# Editing an antibody against a GYD family protein

Our target was a GYD family protein from Burkholderia: MPAFVMLTRLSSDAVKTPGKLAELEHHAIHRLQKTCGPVEWVHNFALMGGYDYLDIFIAPDLDTAFKISAGMRTLGHASVEIFPAVDWKTFKALVATLG

Our starting binder was this antibody Fv: VH: EVQLLESGPELVRLGASVKVSCKASGYTYTNYYDYWVKQSHGKSLEWIGYIYSYDDFTSYNQKFKGKATLTVDKSSSTAFMHLNSLTSEDSAVYYCARLVFDLEGRIQGFYWGQGTSVTVSS VL: DIVMTQAAPSVPVTPGESVSISCRSSKSLDDGGFPAVVYWFLQRPGQSPQLLIYRHSNRASGVPDRFSGSGSGTAFTLRISKVEAEDVGVYYCMQDMDTPATFGGGTKLDVK

Backbone model:
């Protein structure tokens, strides 16, 4: 199943309630999973830069990943960038077939 | 198909604690949500909370924060609910329910246990 | 909290007739064009609830075609065409859009 990297930047309104920051994201994700179907989370990181969260997940298809991205945007709490990804070992195997 | 078997009836004293277990059998393709639901005698259903099996994320009804604690043991496919400081208002039937998805993200099922009767006596 | 209201606490019905059970939410469950997370359950006498409908209109596996769900916004309906004797019990709607998830008060289907 394909893997995805999601970078999340919370809205300024979400930052104004720091005690609820993690709850807001988690509620949004679980709300979307109940609508779109679940994903397999591989890593979940809080970041110290231009983005607030980095999440790596495996989804059954591209449509599920797009729905999660679109849903996070429409909830108004965050902006997201989502990238399809392969691990380094898989990437090396793929490019070896080009030579 | 998934089947849920809850622990048996409990008769407990005021102020005591109880831990209800909910063991699942059957195959699931994905992680799952375990819901806990209270049904007081002859009344409607009341959501206590859920736990997601991947990261143990919990969401509680505010009425039950401090009262209920939800856990899951993924290796045994068993969910647990711990109720503390029991009062007569905690006497009810308690259900576990497991929301399970198929590989396409559709609902495979929302399976319910048989219910655990908890009776709090003086 | 989102209140789910089932205005009819019971509905008498004769086998073979059709019935609709209503459920209204205290606020819109429309969420950016995504399906509302509304479930319908049947609790037969002495039994635990069982799933009939998920995401307001999708029939669960093994549920007969005579059961259908519909609705949007604040209004949701479970329709049972050609009611059978085994359909007796209490029907509950449930929303799982916002915390806390909430159930309707139930509608008893009294099959005569």
């Amino acid at each position: 199943m394909p893997a995805f990297v999601m970078l999340t930047r919370l809205s300024s309104d979400a930052v104004k309630t720091p005690g609820k920051l993690a709850e807001l994201e988690h509620h949004a994700i679980h709300r979307l999973q109940k609508t779109c179907g679940p994903v397999e989370w591989v890593h979940n990181f809080a970041l110290m830069g231009g983005y607030d969260y980095l999440d790596i997940f495996i989804a059954p298809d591209l449509d599920t990943a797009f729905k999660i991205s679109a849903g996070m945007r429409t909830l108004g709490h965050a902006s997201v960038e989502i990238f399809p990804a392969v691990d380094w070992k898989t990437f090396k195997a793929l490019v070896a077939t080009l030579g | 198909e998934v089947q849920l078997l809850e622990s048996g009836p409990e008769l407990v004293r005021l102020g005591a604690s109880v831990k209800v277990s909910c063991k699942a059998s059957g195959y699931t393709y994905t992680n799952y949500y375990d819901y806990w639901v209270k049904q007081s005698h002859g009344k409607s259903l009341e959501w206590i909370g859920y736990i997601y099996s991947y990261d143990d994320f919990t969401s509680y009804n505010q009425k039950f924060k401090g009262k209920a604690t939800l856990t899951v043991d993924k290796s045994s496919s068993t969910a647990f609910m711990h109720l503390n400081s029991l009062t007569s208002e905690d006497s009810a039937v308690y259900y576990c329910a497991r929301l399970v998805f198929d590989l396409e993200g559709r609902i495979q099922g929302f399976y319910w246990g048989q219910g655990t009767s908890v009776t709090v006596s003086s | 909290d989102i209140v789910m209201t089932q205005a009819a606490p019971s509905v008498p019905v004769t086998p073979g007739e059709s019935v609709s059970i209503s459920c209204r939410s205290s606020k819109s469950l429309d969420d950016g064009g995504f399906p509302a997370v509304v479930y319908w359950f049947l609790q037969r006498p002495g039994q635990s609830p069982q799933l009939l409908i998920y995401r307001h209109s999708n029939r669960a596996s093994g549920v007969p075609d005579r059961f259908s769900g519909s609705g949007s916004g604040t209004a949701f309906t479970l329709r049972i065409s050609k009611v059978e004797a085994e359909d007796v019990g209490v029907y509950y709607c449930m929303q799982d859009m916002d915390t806390p998830a909430t159930f309707g008060g139930g509608t008893k289907l009294d099959v005569k």

Numbering runs sequentially along each chain, with no antibody scheme. Binder residues are labelled heavy or light.

The starting site centred on a target helix carrying His26, His30, Arg31, Gln33, Lys34 and Thr35, with target Pro38, Trp41 and Gly71 nearby. Every structure, and every gain, loss or tie, was computed rather than measured. A script chose the edits, and each step was compared with the running best.

## Around the histidine helix

Predicted affinity following heavy F57W turned out about the same, so we kept the starting design. Phenylalanine had rested against target His26, His27 and His30. Tryptophan added a hydrogen bond to His26 but gave up His27, apparently an even trade.

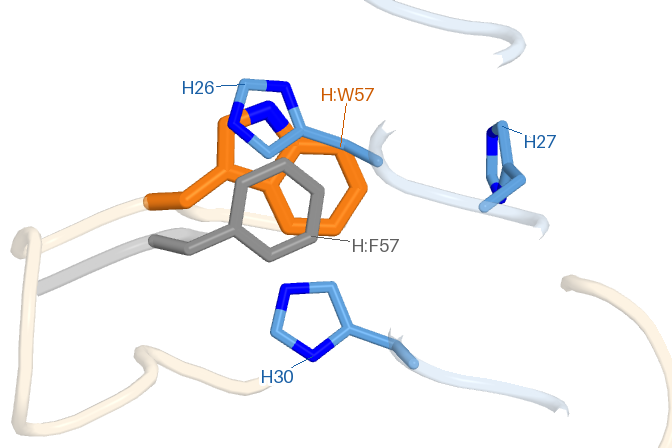
Heavy F57W beside target His26, His27 and His30, with the old side chain gray, the new one orange and the target blue. These views use one predicted model apiece and draw its polar contacts as dashes; only those that persist from model to model count as bonds in the text.

The next step, heavy G105D, was classed as enhancing predicted affinity and became the running best. Glycine had only grazed the target, and aspartate made no lasting contact. Nearby, though, heavy Leu99, Phe101 and Leu103 gained packing against target Lys34, Gln33 and Met1, respectively, while heavy Tyr50 and Tyr54 lost hydrogen bonds. Replacing a flexible glycine may have reshaped this CDR-H3 loop.

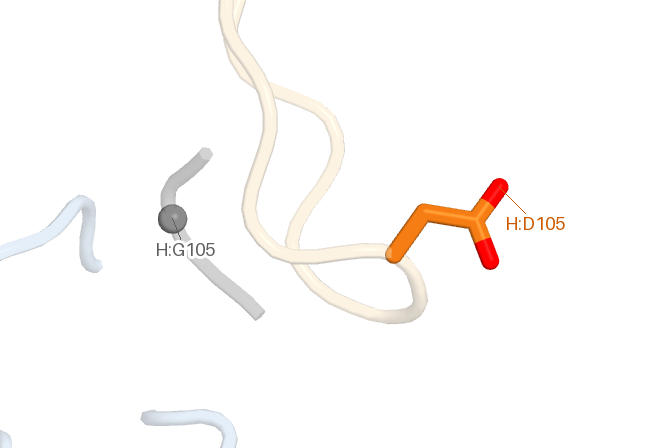
Heavy G105D, with the old binder laid onto the new pose and no target residue close enough to draw.

Let's talk about heavy Y33I, heavy Q108E and light D98Q. Together they hurt predicted binding and were dropped. Heavy Ile33 touched target Lys34 but lost the tyrosine's packing on His30 and hydrogen bond to Gln33. Heavy Glu108 lost a hydrogen bond to the target backbone, and neutral light Gln98 gave up a salt bridge with target Arg31. Any of these could have mattered.

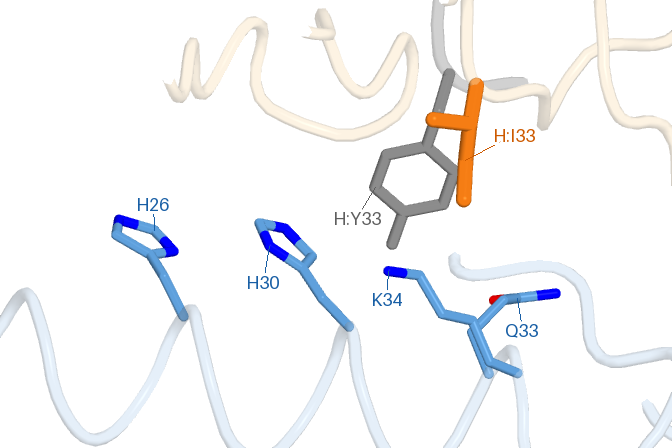
Heavy Y33I with target His26, His30, Gln33 and Lys34.

Modelled affinity following heavy Y50D, light Y39M and light T99Y came out essentially unchanged, and the running best stayed. Both replaced tyrosines had been marginal contacts in that pose. The new light Tyr99 lay against target His26, His27 and His30 and hydrogen-bonded to His26, yet the combination brought no net gain.

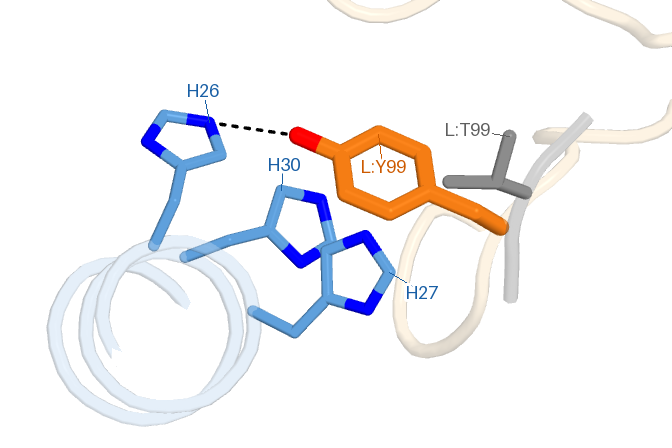
Light T99Y with target His26, His27 and His30.

Heavy F57W, now made alongside heavy Asp105, was rated affinity-enhancing in the prediction and carried forward. In this CDR-H2 position, phenylalanine had been touching only target His26, and the larger ring also reached Glu23. Heavy Asp55 gained a hydrogen bond to target His26, and heavy Tyr52 met target Ile29. The earlier tie suggests that tryptophan's value depended on how the antibody was seated.

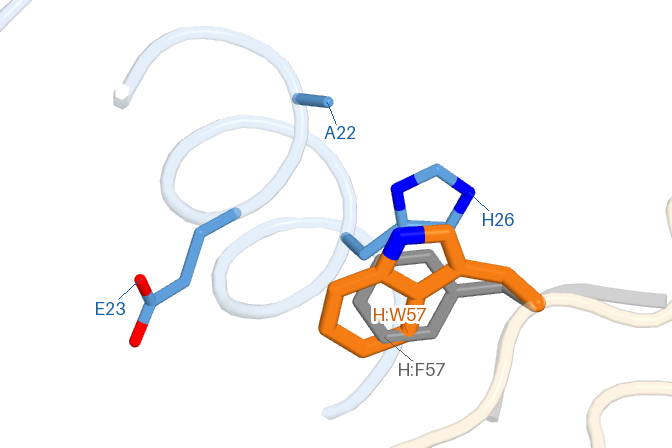
Heavy F57W with target Ala22, Glu23 and His26.

## Between the helix and the strand

Now consider heavy Y52R. It hurt predicted binding badly and was discarded. Tyrosine had spanned helix and strand, packing against target Ile29 and Trp41 and hydrogen-bonding to Gln33 and Trp41. Arginine formed a salt bridge with target Glu25 and contacted His26 and Ile29, but let go of Gln33 and Trp41. A charge pair seemed a poor substitute for that spanning ring.

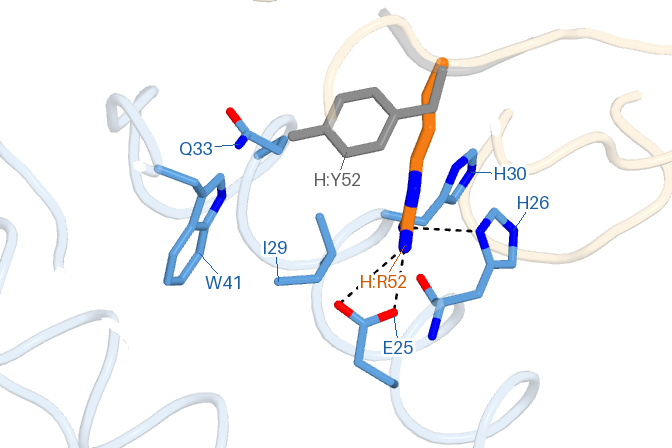
Heavy Y52R with target Glu25, His26, Ile29, His30, Gln33 and Trp41.

Computed affinity following heavy Y50T turned out lower, so tyrosine stayed. Its ring had come to rest against target His30, which the short threonine did not reach. Heavy Thr30 and Asn31 also lost hydrogen bonds. Tyrosine probably mattered more here than in the earlier pose, where it hardly touched.

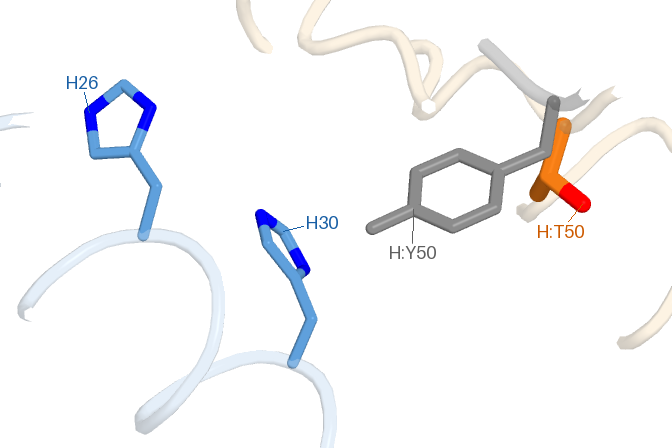
Heavy Y50T with target His26 and His30.

The combination of heavy T30H, Y54V and L103N was classed as strongly reducing predicted affinity and was set aside. No reliable pose emerged, so we knew only what had been removed. Heavy Thr30 had hydrogen-bonded to target Glu40, and heavy Tyr54 had covered target Trp41 and Asn44. Heavy Leu103 had nestled among target Met1, Pro38, Val39 and Pro60, a greasy patch that should suit asparagine poorly.

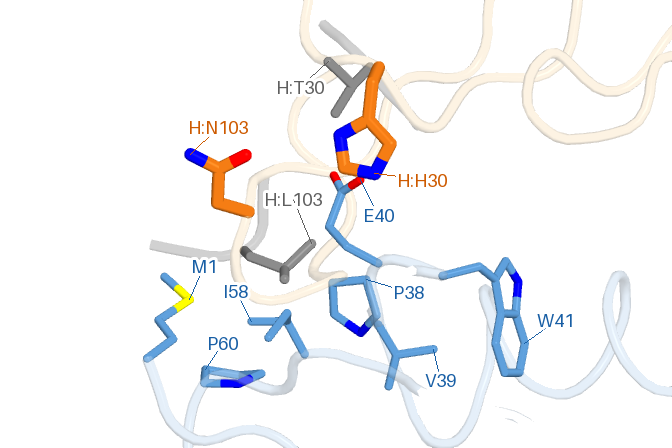
Heavy L103N and T30H, laid onto the earlier design's pose, with target Met1, Pro38, Val39, Glu40, Trp41, Ile58 and Pro60.

Let's turn to heavy Y33L, Y50N and R106F. They sharply weakened predicted binding, left the pose uncertain and were not kept. Both tyrosines had leaned on target His30, and the arginine had formed a salt bridge with target Asp61, which phenylalanine cannot do. We could not separate their effects.

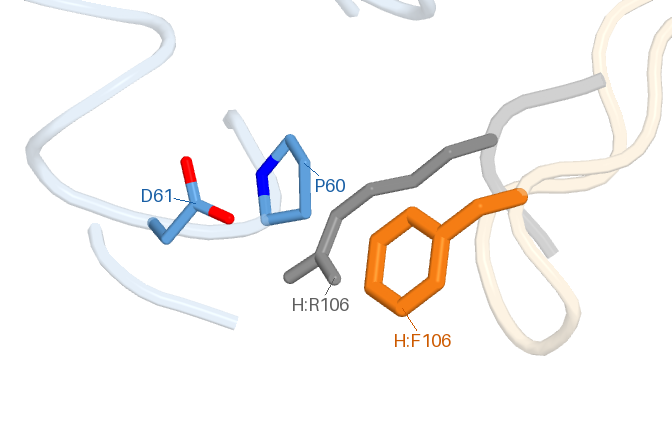
Heavy R106F with target Pro60 and Asp61.

Expected affinity following heavy D55L was lower, and aspartate stayed. It had hydrogen-bonded to target His26, whereas leucine, lacking a polar group, made no stable contact. Neighbouring heavy Tyr52 also lost its hydrogen bonds to target Gln33 and Trp41, so the small polar anchor may have steadied the loop.

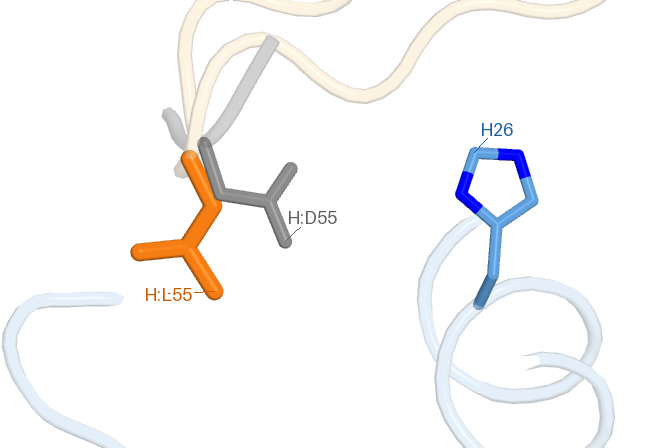
Heavy D55L with target His26.

## The light-chain patch and the surroundings of target Lys34

Light F34H was rated affinity-reducing in the prediction and dropped. This CDR-L1 phenylalanine had lain across target Leu32, Thr35, Cys36, Gly71, Thr74 and Leu75. Histidine kept Gly71 and hydrogen-bonded to Thr74 but lost the rest. This largely nonpolar patch seemed to prefer a nonpolar partner.

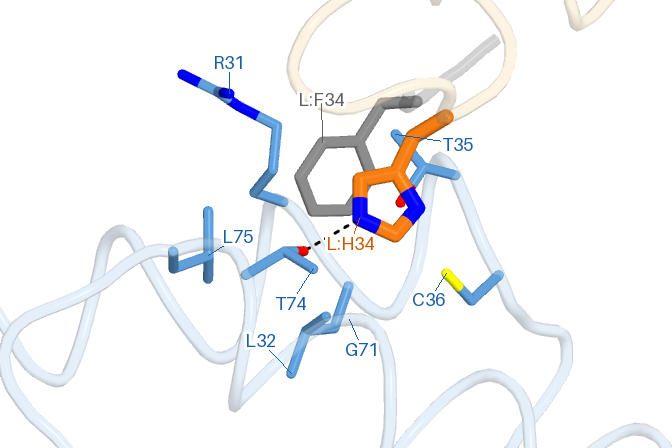
Light F34H with target Arg31, Leu32, Thr35, Cys36, Gly71, Thr74 and Leu75.

Let's look at heavy Y50R. It hurt predicted binding, leaving the running best in place. The packing against target His30 disappeared, and arginine put a positive charge near target Lys34, where repulsion probably added to the cost.

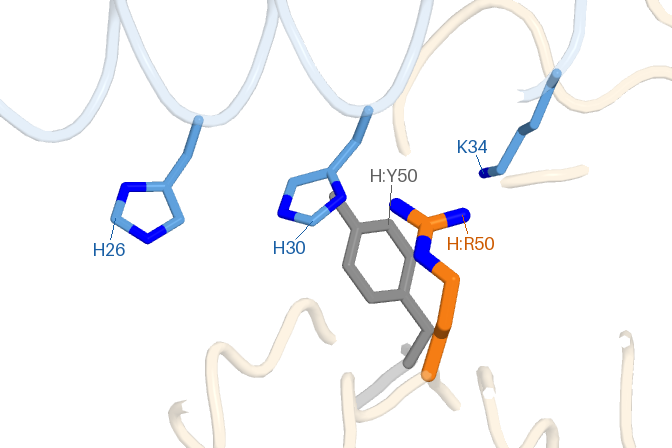
Heavy Y50R with target His26, His30 and Lys34.

Predicted affinity following heavy Y54F, heavy L99E and light F34L turned out higher, and all three entered the running best. Heavy Phe54 gave up a hydrogen bond to target Asn44 but packed more broadly, against Ile29 and the strand from Trp41 to Asn44. Heavy Glu99 turned simple packing on target Lys34 into a salt bridge. Light Leu34 covered less than phenylalanine but kept nonpolar contact with target Thr35, Thr74 and Leu75. The credit belonged to the set.

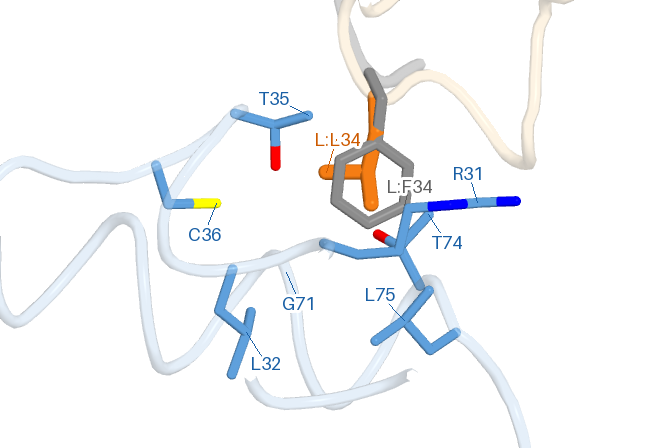
Light F34L with target Arg31, Leu32, Thr35, Cys36, Gly71, Thr74 and Leu75.

The step combining heavy Y35F, heavy F54Y and light G32K was classed as lowering modelled affinity and was not kept. Heavy Phe35 lacked the hydroxyl that had bonded to target Lys34. Heavy Tyr54 gained hydrogen bonds along the strand but lost target Ile29, while light Lys32 reached target Thr74 and Leu75. The new hydrogen bonds apparently did not offset the losses.

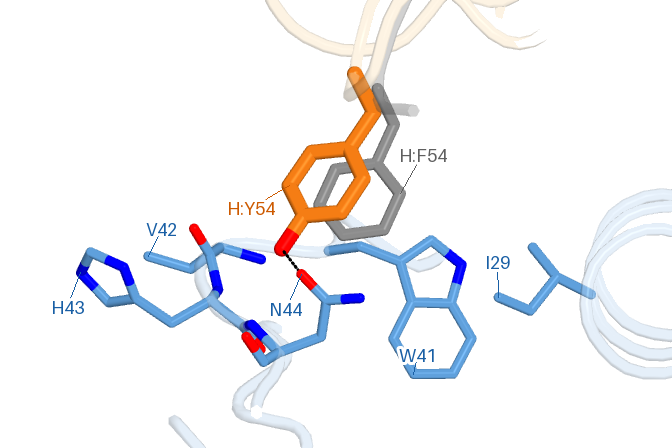
Heavy F54Y with target Ile29, Trp41, Val42, His43 and Asn44.

Let's talk about light L34E. It weakened predicted binding, so leucine stayed. Glutamate formed a salt bridge with target Arg31 but abandoned Thr74 and Leu75, and light Asp31 lost its own bridge to that arginine. As with histidine, a polar side chain seemed a poor match here.

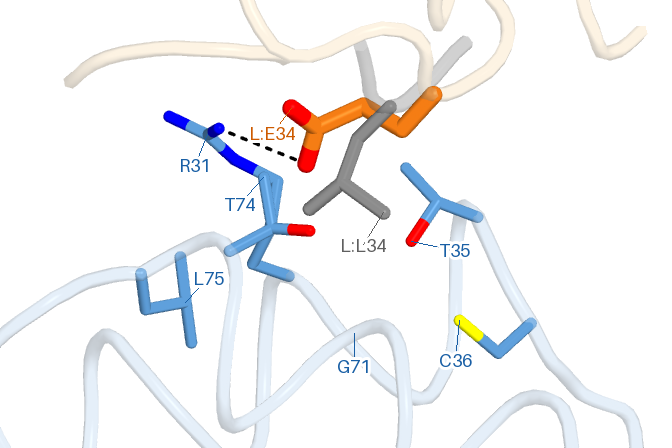
Light L34E with target Arg31, Thr35, Cys36, Gly71, Thr74 and Leu75.

## What the target wants

The overall best carried heavy Y54F, F57W, L99E and G105D, plus light F34L. It had a confidently modelled interface and was predicted to bind far better than the start: VH: EVQLLESGPELVRLGASVKVSCKASGYTYTNYYDYWVKQSHGKSLEWIGYIYSFDDWTSYNQKFKGKATLTVDKSSSTAFMHLNSLTSEDSAVYYCAREVFDLEDRIQGFYWGQGTSVTVSS VL: DIVMTQAAPSVPVTPGESVSISCRSSKSLDDGGLPAVVYWFLQRPGQSPQLLIYRHSNRASGVPDRFSGSGSGTAFTLRISKVEAEDVGVYYCMQDMDTPATFGGGTKLDVK

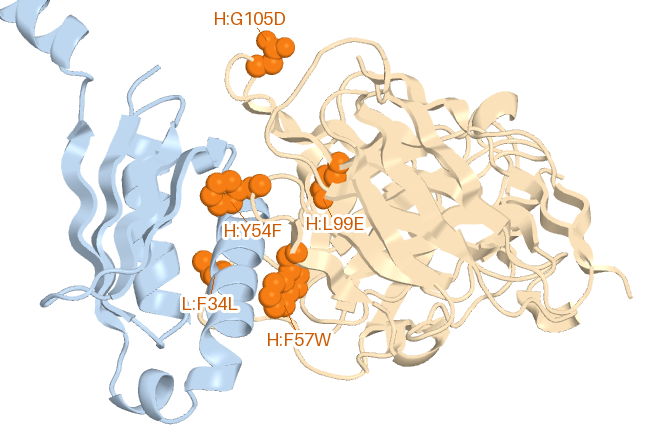
The whole final complex, target pale blue and binder pale orange, with side chains that differ from the start as orange spheres.

The predictions favored aromatic rings along the target's histidine helix: tyrosines at heavy 33, 50 and 52 and, in the later pose, tryptophan at heavy 57. Beside them, they favored aspartate at heavy 55 to bond with target His26. Aspartate at heavy 105 appeared to help indirectly.

The best model surrounded target Lys34 with heavy Glu99, light Asp96 and the hydroxyls of heavy Tyr35 and light Tyr39. It paired light Asp31 with target Arg31, and heavy Arg106 with target Asp61. Nonpolar side chains covered the rest: heavy Phe54 on the target strand, heavy Leu103 near target Pro38 and Pro60, and light Leu34 near target Leu75. Much of this support came from contacts or combined edits rather than isolated tests.

The predictions disfavored arginine at heavy 50 or 52, threonine at heavy 50, leucine at heavy 55 and polar side chains at light 34. On this surface, a new salt bridge did not appear to repay the loss of a well-seated ring or nonpolar contact.